Mutating a nanobody against an Actinoplanes I36 protein

A tryptophan in a loop rich in aromatic residues marked the binding site on the target, a peptidase inhibitor family I36 protein from Actinoplanes sp. All structures and binding effects described here were computed, and none was tested experimentally.

Target sequence: MVAALLAGVAGVAGPAQAGVGKPPGPRPPASASAAELTAKAIGDCPREYACLWYWTYYEGTRWQGKNWNPYLPGTIKNLSESSFNNGVNCTVHWYDGEWYGSYLFSQARGVGYPNLYDLGYANRIESMNWC

Starting nanobody: QVQLVETGGGSVQAGDSLTLSCAASERIFSMIVIGWYRQVPGKEREPVAALLIETGSINYADSVEGRFTISRDNAKNTMYLRMSSLKPEDTAVYYCAARLQLGGRRSELYWGQGTQVTVSS

Folding the sequences together gives this model.
């Protein structure tokens, strides 16, 4: 289901912020092609999983989820800057707030967001589900 | 403000079934999501099952899918976790949780005190 509230909800995300206590990360220049970035995400994020990374451009500590997670671990909760959906057959939905508190955005199979700051969602994701 | 009280924990043998209950001080239909998580001492909490109230959508952790069932009884204001085919790996403190809509875009997450489940081989 496309967020039936898509038109009203998707545009209300607040500005993304660096995570509290988060050191500055390597932020590689955007010289890599979209194809190269996608290849990196596919290579690092196992098939059947959605993945979150601590830094932009699929860098740093990586979290992966094959199933829904109403409570992301502290190593990545509010600390992700890029995301990729390497799932098989479902869209992933990302939320600000444990237990699906506030919807942020959905991410179709094979889609990557190498820089969540561009969408205003960096360092905000706390839970997720599929479909 | 919201009280959640778990009951039904205990010690059982591998292969047994056990049903946990969670009584809520607020109406379950006023909640956004209800569910269960568990924690083994020294480890982070992990989700077990969740139910989205508006849609009825249910998700289970991979480790419990097919064995555990989340449900609710709105008249009794109680949520349940029926656990079957229990394994020693299911040993943990089980917590119920609920996110209550407060008004506007505000919501708040509540959780109970936990109930111990111990599964012996």
């Amino acid at each position: 289901m496309v967020a039936a509230l898509l038109a009203g909800v998707a545009g209300v995300a607040g500005p993304a912020q660096a995570g509290v206590g988060k050191p500055p990360g390597p932020r590689p220049p955007a010289s890599a092609s979209a194809a190269e970035l996608t290849a990196k995400a596919i290579g690092d994020c196992p098939r059947e999983y959605a993945c979150l990374w601590y830094w932009t451009y699929y860098e740093g500590t990586r979290w992966q989820g094959k199933n829904w997670n109403p409570y992301l671990p502290g190593t990545i909760k509010n600390l992700s800057e890029s995301s990729f959906n390497n799932g098989v057959n479902c869209t992933v939905h990302w939320y600000d707030g444990e237990w699906y508190g506030s919807y942020l955005f959905s991410q179709a199979r094979g889609v990557g967001y190498p820089n969540l700051y561009d969408l205003g969602y960096a360092n905000r994701i706390e839970s997720m589900n599929w479909c | 403000q919201v009280q959640l009280v778990e009951t039904g924990g205990g010690s059982v043998q591998a292969g047994d079934s056990l049903t946990l209950s969670c009584a809520a001080s607020e109406r379950i239909f006023s909640m956004i999501v209800i569910g269960w998580y568990r924690q083994v001492p020294g480890k982070e909490r992990e989700p077990v099952a969740a139910l989205l109230i508006e849609t009825g959508s249910i998700n289970y952790a991979d480790s419990v899918e097919g064995r555990f069932t989340i449900s609710r009884d709105n008249a009794k204001n109680t949520m349940y976790l029926r656990m079957s085919s229990l394994k020693p790996e299911d040993t943990a403190v089980y917590y119920c949780a609920a996110r209550l809509q407060l008004g506007g875009r505000r919501s708040e997450l509540y959780w109970g005190q936990g109930t111990q489940v111990t599964v012996s081989s």

Numbering ran sequentially along each chain, without an antibody scheme. That tryptophan, target Trp99, lay against the binder's Val33, Tyr37, Ala50, Ala97 and Leu109, drawn from the framework and all three binding loops (CDRs). Each candidate was made from the parent sequence, the best design so far, and its mutations were kept only if predicted binding improved.

1. The first candidate changed leucine 52 and asparagine 59, both in CDR2, to phenylalanine. The originals touched target Tyr100 and Trp68, respectively. With these mutations, the binder likely ranked alongside the parent sequence. Both contacts persisted and Phe59 also reached target Asn129, but the added aromatic surface brought no evident benefit.

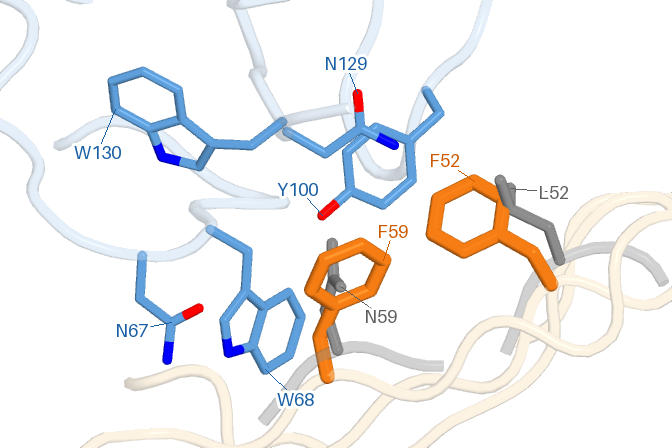
Leucine 52 and asparagine 59 to phenylalanine, with old side chains gray, new ones orange, and target residues including Trp68, Tyr100 and Asn129 blue. In every panel, a dashed line is a polar contact in that particular model; only those that persist from model to model count as bonds in the text.

2. Isoleucine 34 to methionine in CDR1 came with arginine 105 to glycine in CDR3. Ile34 grazed target Trp99, while Arg105 had no lasting contact. The takeaway was that predicted binding deteriorated. No reliable binding pose emerged, and such sparse original contacts did not explain why.

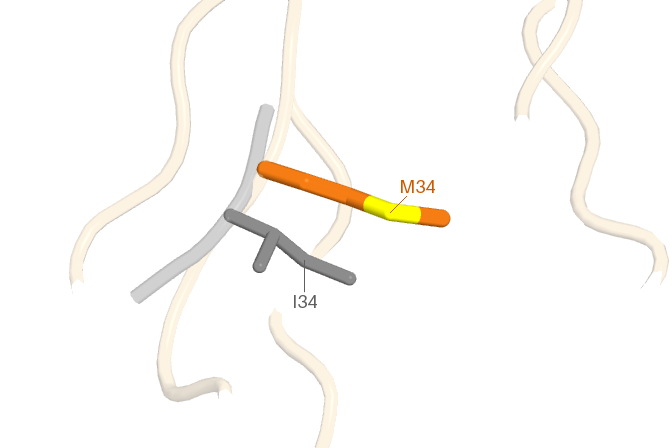
Isoleucine 34 to methionine, with no target residue near enough to draw.

3. Isoleucine 34 to valine, at the edge of target Trp99, accompanied arginine 99 to histidine in CDR3. The binder's Arg99 had hydrogen-bonded to the backbone of target Glu98 and rested against Gly101. Afterward, expected affinity fell below the parent's. The pose was uncertain; histidine may have been too short to reach that backbone.

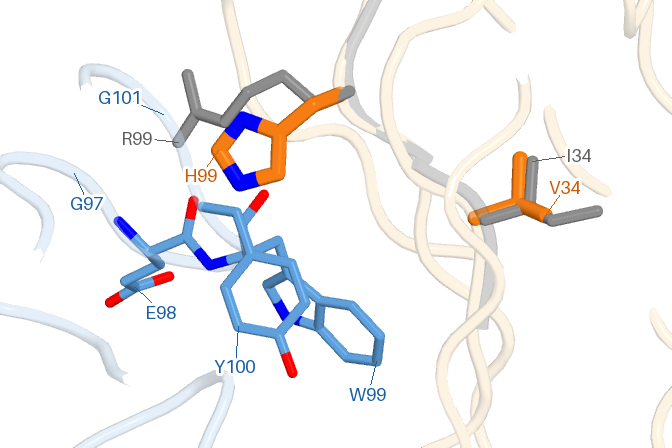
Arginine 99 to histidine and isoleucine 34 to valine, overlaid on the earlier pose near target Glu98, Trp99 and Gly101.

4. Leucine 52 to methionine and CDR3's leucine 109 to proline replaced residues touching target Tyr100 and Trp99, respectively. This candidate likely ranked below the parent as a binder. It could not be placed confidently, perhaps because proline reduced hydrophobic contact and constrained the loop.

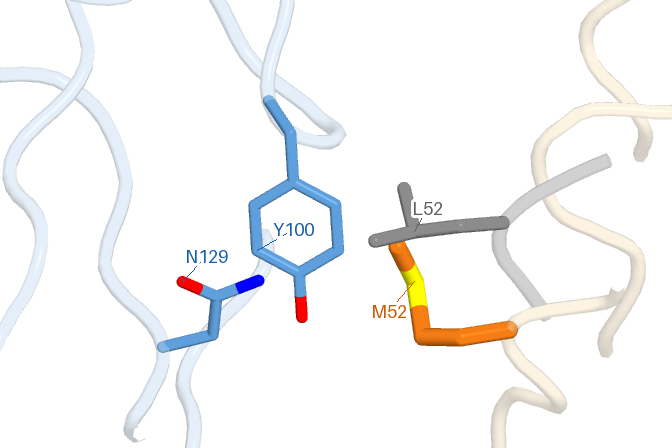
Leucine 52 to methionine beside target Tyr100 and Asn129.

5. In CDR2, serine 57 to lysine joined asparagine 59 to phenylalanine. Ser57 had no stable partner, and Asn59 touched target Trp68. Predicted binding improved, and this became the parent sequence. Lys57 hydrogen-bonded to the backbone of target Trp130, while Phe59 lay against target Trp68 and Asn129. Lysine's reach plausibly helped, although neither mutation was tried alone.

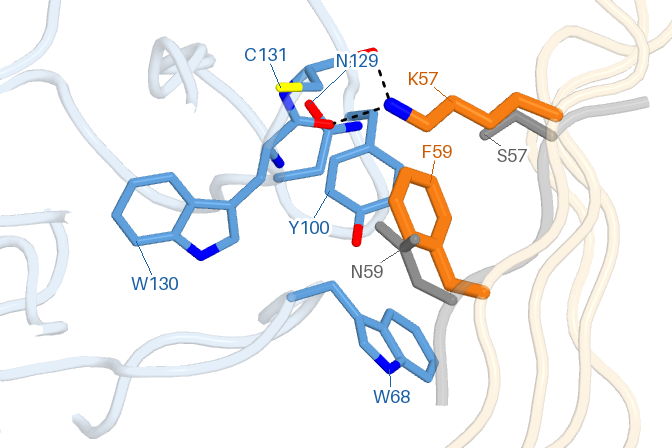
Serine 57 to lysine and asparagine 59 to phenylalanine near target Trp68, Asn129 and Trp130.

6. Arginine 99 to glycine and leucine 109 to phenylalanine altered CDR3, where Arg99 bonded to the backbone of target Glu98 and Trp99, and Leu109 touched that tryptophan. Computed affinity showed a large loss, with no dependable pose. Glycine had no side chain to donate hydrogen bonds, and phenylalanine may have crowded the tryptophan.

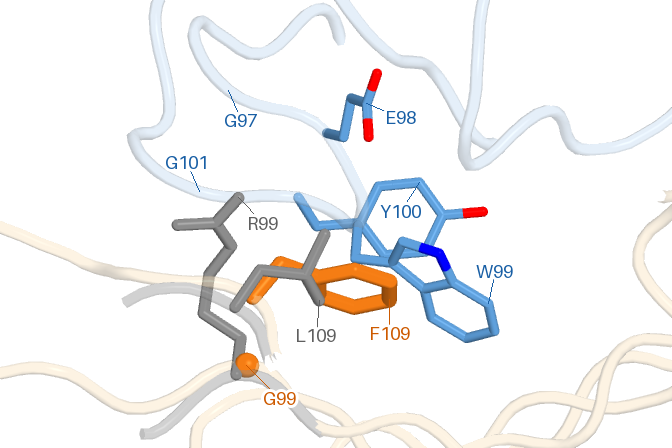
Arginine 99 to glycine and leucine 109 to phenylalanine, overlaid on the earlier pose near target Glu98 and Trp99.

7. Isoleucine 32 and valine 33 in CDR1 both changed to threonine. Only Val33 had a steady contact, with target Trp99. The candidate likely ranked far above the parent and replaced it. Thr33 kept that contact and hydrogen-bonded to the tryptophan's backbone, while Thr32 remained unengaged. Elsewhere, binder Pro47 reached target Tyr71, and binder Arg99 lost its bond to target Trp99. Threonine's hydroxyl on a valine-sized side chain probably suited position 33, though Thr32 could have contributed indirectly.

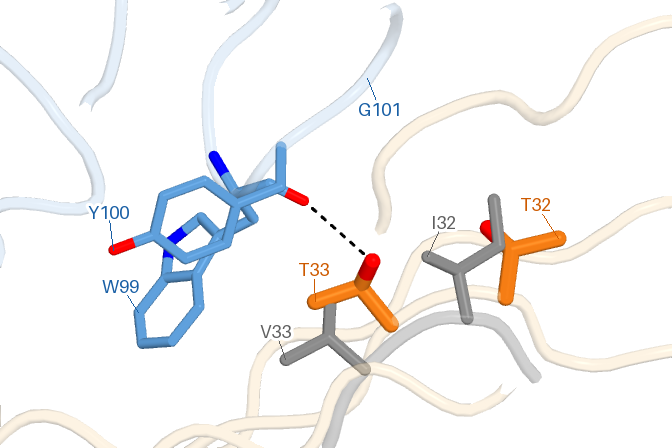
Isoleucine 32 and valine 33 to threonine near target Trp99 and Tyr100.

8. Glycine 35 to glutamate in CDR1 accompanied arginine 99 to threonine. Gly35 skimmed target Trp99; Arg99 met target Gly97, Gly101 and the Glu98 backbone. Modeled binding deteriorated sharply, leaving the pose unresolved. Glutamate may have forced charge into a tight space, while threonine lacked arginine's reach.

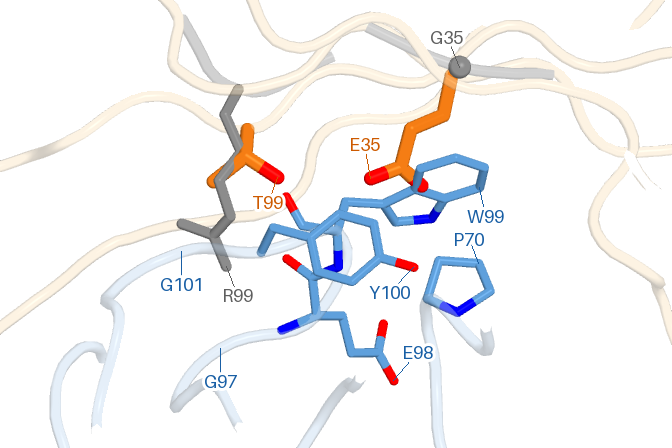
Glycine 35 to glutamate and arginine 99 to threonine, overlaid on the earlier pose near target Glu98 and Trp99.

9. Threonine 33 to isoleucine came with phenylalanine 59 to asparagine. Thr33 had touched and hydrogen-bonded to target Trp99, and Phe59 had met target Trp68 and Asn129. Expected affinity dropped far below the parent's. Ile33 touched target Trp99 and Tyr100 without the hydrogen bond, and binder Ala50 lost contact with that tryptophan. Asn59 still met target Trp68 and bonded to Asn129, while binder Lys57 and Arg99 gained bonds to the target backbone. These apparently could not compensate for losing the hydroxyl, the aromatic ring, or both.

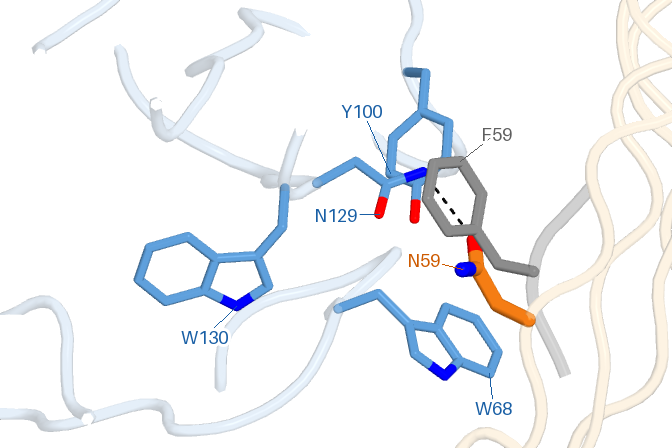
Phenylalanine 59 to asparagine beside target Trp68 and Asn129.

10. Lysine 57 to valine and arginine 99 to glutamine replaced residues then bonded to the target backbone at Cys131 and Glu98, respectively. The binder likely ranked far below the parent. No convincing pose appeared, possibly because valine could not donate a side-chain hydrogen bond and glutamine fell short.

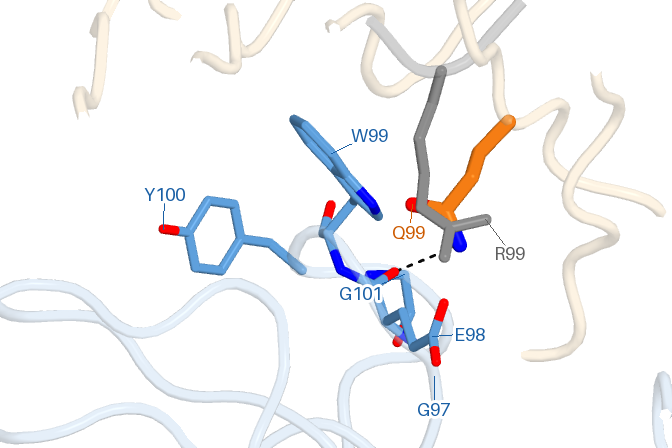
Arginine 99 to glutamine near target Gly97, Glu98 and Gly101.

11. In CDR3, alanine 97 to isoleucine joined leucine 102 to arginine. Ala97 touched target Trp99, whereas Leu102 had no consistent contact. Predicted binding improved, and both mutations were carried forward. Ile97 lay against the same tryptophan, perhaps filling the space more fully. Arg102 found no steady partner, but an indirect effect remained possible.

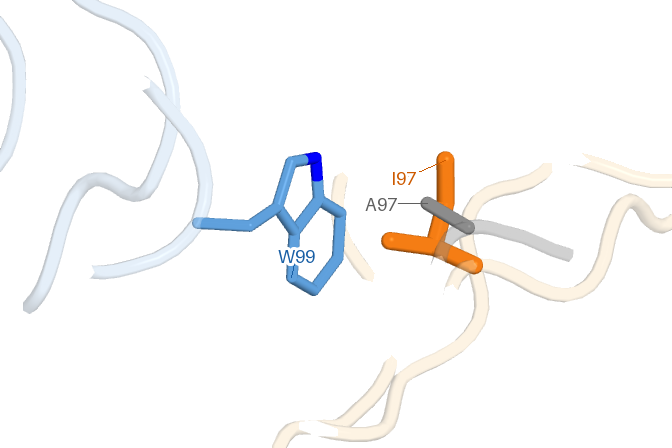
Alanine 97 to isoleucine beside target Trp99.

12. Serine 107 to aspartate and leucine 109 to arginine changed CDR3 residues that brushed target Gly101 and leaned on target Trp99, respectively. Computed affinity showed a steep loss. The pose was unreliable; a charged group may have been a poor substitute for leucine beside the ring.

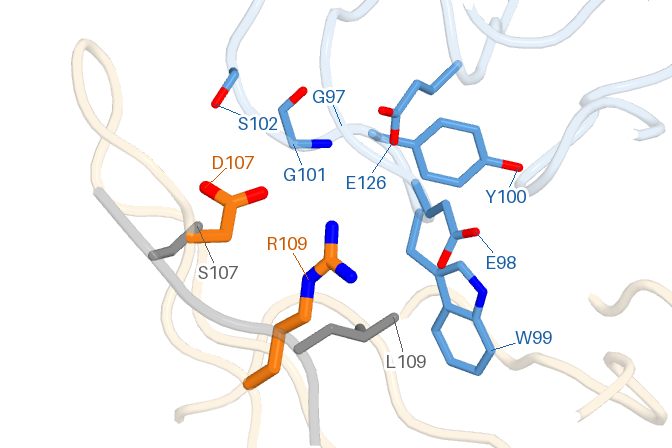
Serine 107 to aspartate and leucine 109 to arginine near target Glu98, Trp99 and Gly101.

13. Alanine 50 to proline in CDR2 accompanied leucine 109 to valine. Both originals touched target Trp99, and Ala50 also met target Trp68. This binder likely ranked far below the parent and had no clear placement. Proline might have distorted the backbone, and valine offered less reach.

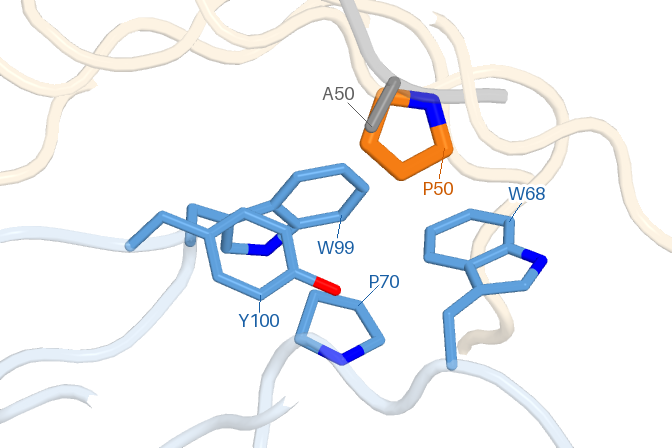
Alanine 50 to proline, overlaid on the earlier pose near target Trp68 and Trp99.

14. Serine 107 to tyrosine, at the fringe of target Gly101, was paired with leucine 109 to valine, against target Trp99. Predicted binding deteriorated greatly. Without a trustworthy pose the cause stayed open, though the recurrence of valine suggested that shortening Leu109 was costly.

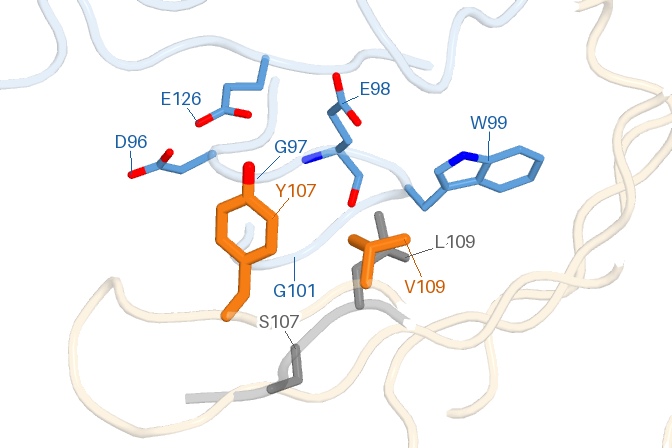
Serine 107 to tyrosine and leucine 109 to valine, overlaid on the earlier pose near target Trp99 and Gly101.

15. Glycine 35 to lysine and leucine 109 to phenylalanine enlarged a marginal and a direct neighbor of target Trp99. Expected affinity fell far below the parent's. No settled pose emerged, plausibly because the space around the tryptophan was overfilled.

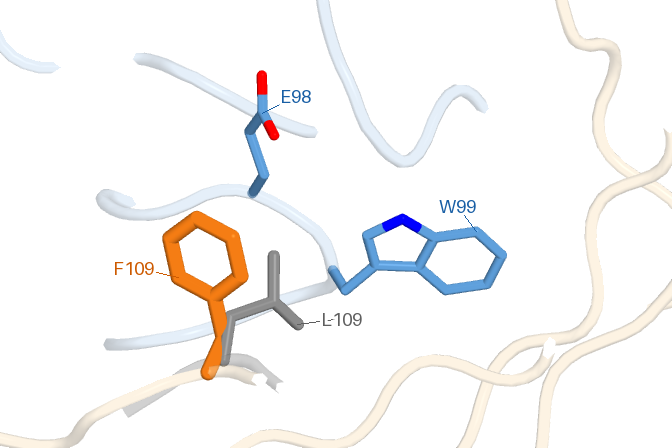
Leucine 109 to phenylalanine, overlaid on the earlier pose near target Glu98 and Trp99.

16. Phenylalanine 59 to methionine came with serine 107 to arginine. Phe59 had touched target Trp68 and Asn129, and Ser107 had grazed target Gly101. The binder likely ranked alongside the parent, which was retained. Met59 kept those contacts and added target Tyr100, Arg107 bonded to the backbone of target Gly101, and Lys57 shifted from target Cys131 to Trp130. Extra contacts again brought no clear predicted gain.

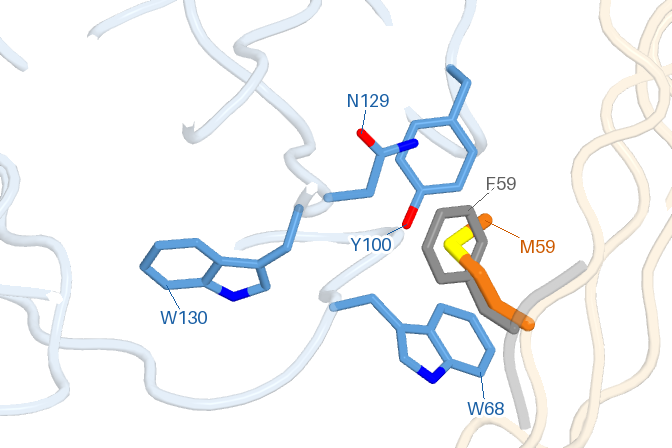
Phenylalanine 59 to methionine near target Trp68, Tyr100 and Asn129.

The best design was candidate 11, predicted to bind far better than the start. It carried the new residues Thr32, Thr33, Lys57, Phe59, Ile97 and Arg102.

Final sequence: QVQLVETGGGSVQAGDSLTLSCAASERIFSMTTIGWYRQVPGKEREPVAALLIETGKIFYADSVEGRFTISRDNAKNTMYLRMSSLKPEDTAVYYCIARLQRGGRRSELYWGQGTQVTVSS

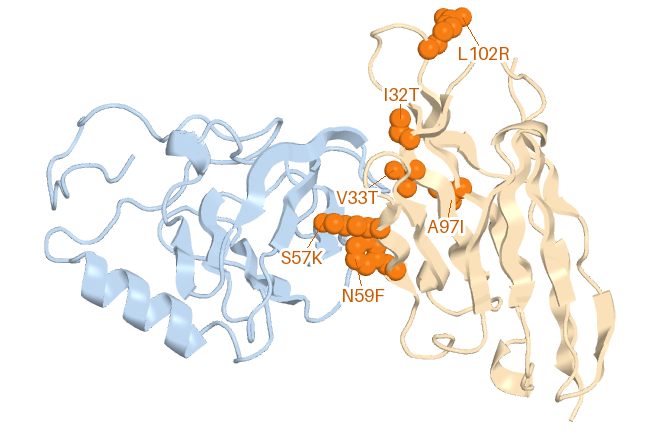
The final complex, with the target pale blue, the binder pale orange and the mutated side chains as orange spheres.

Overall, the predictions favored a snug, largely hydrophobic enclosure for target Trp99, built from binder Tyr37, Ala50, Ile97 and Leu109, with Thr33 supplying a small hydrogen-bonding side chain. They also favored long, basic donors at binder positions 57 and 99, reaching the target backbone at Cys131 and Glu98. Around this center, binder Leu52 covered target Tyr100, and phenylalanine or possibly methionine at binder position 59 suited target Trp68. In the framework, Arg45 formed a salt bridge with target Glu98, Pro47 met target Trp68, Pro70 and Tyr71, and the Tyr60 backbone bonded to target Trp68.

The predictions disfavored candidates that replaced binder Arg99, Leu109 or Ile34, put a large charged residue at position 35, or introduced proline at position 50. Because mutations came in pairs, these cautions were firmest for Arg99 and Leu109, whose replacement lowered predicted binding in every combination tried.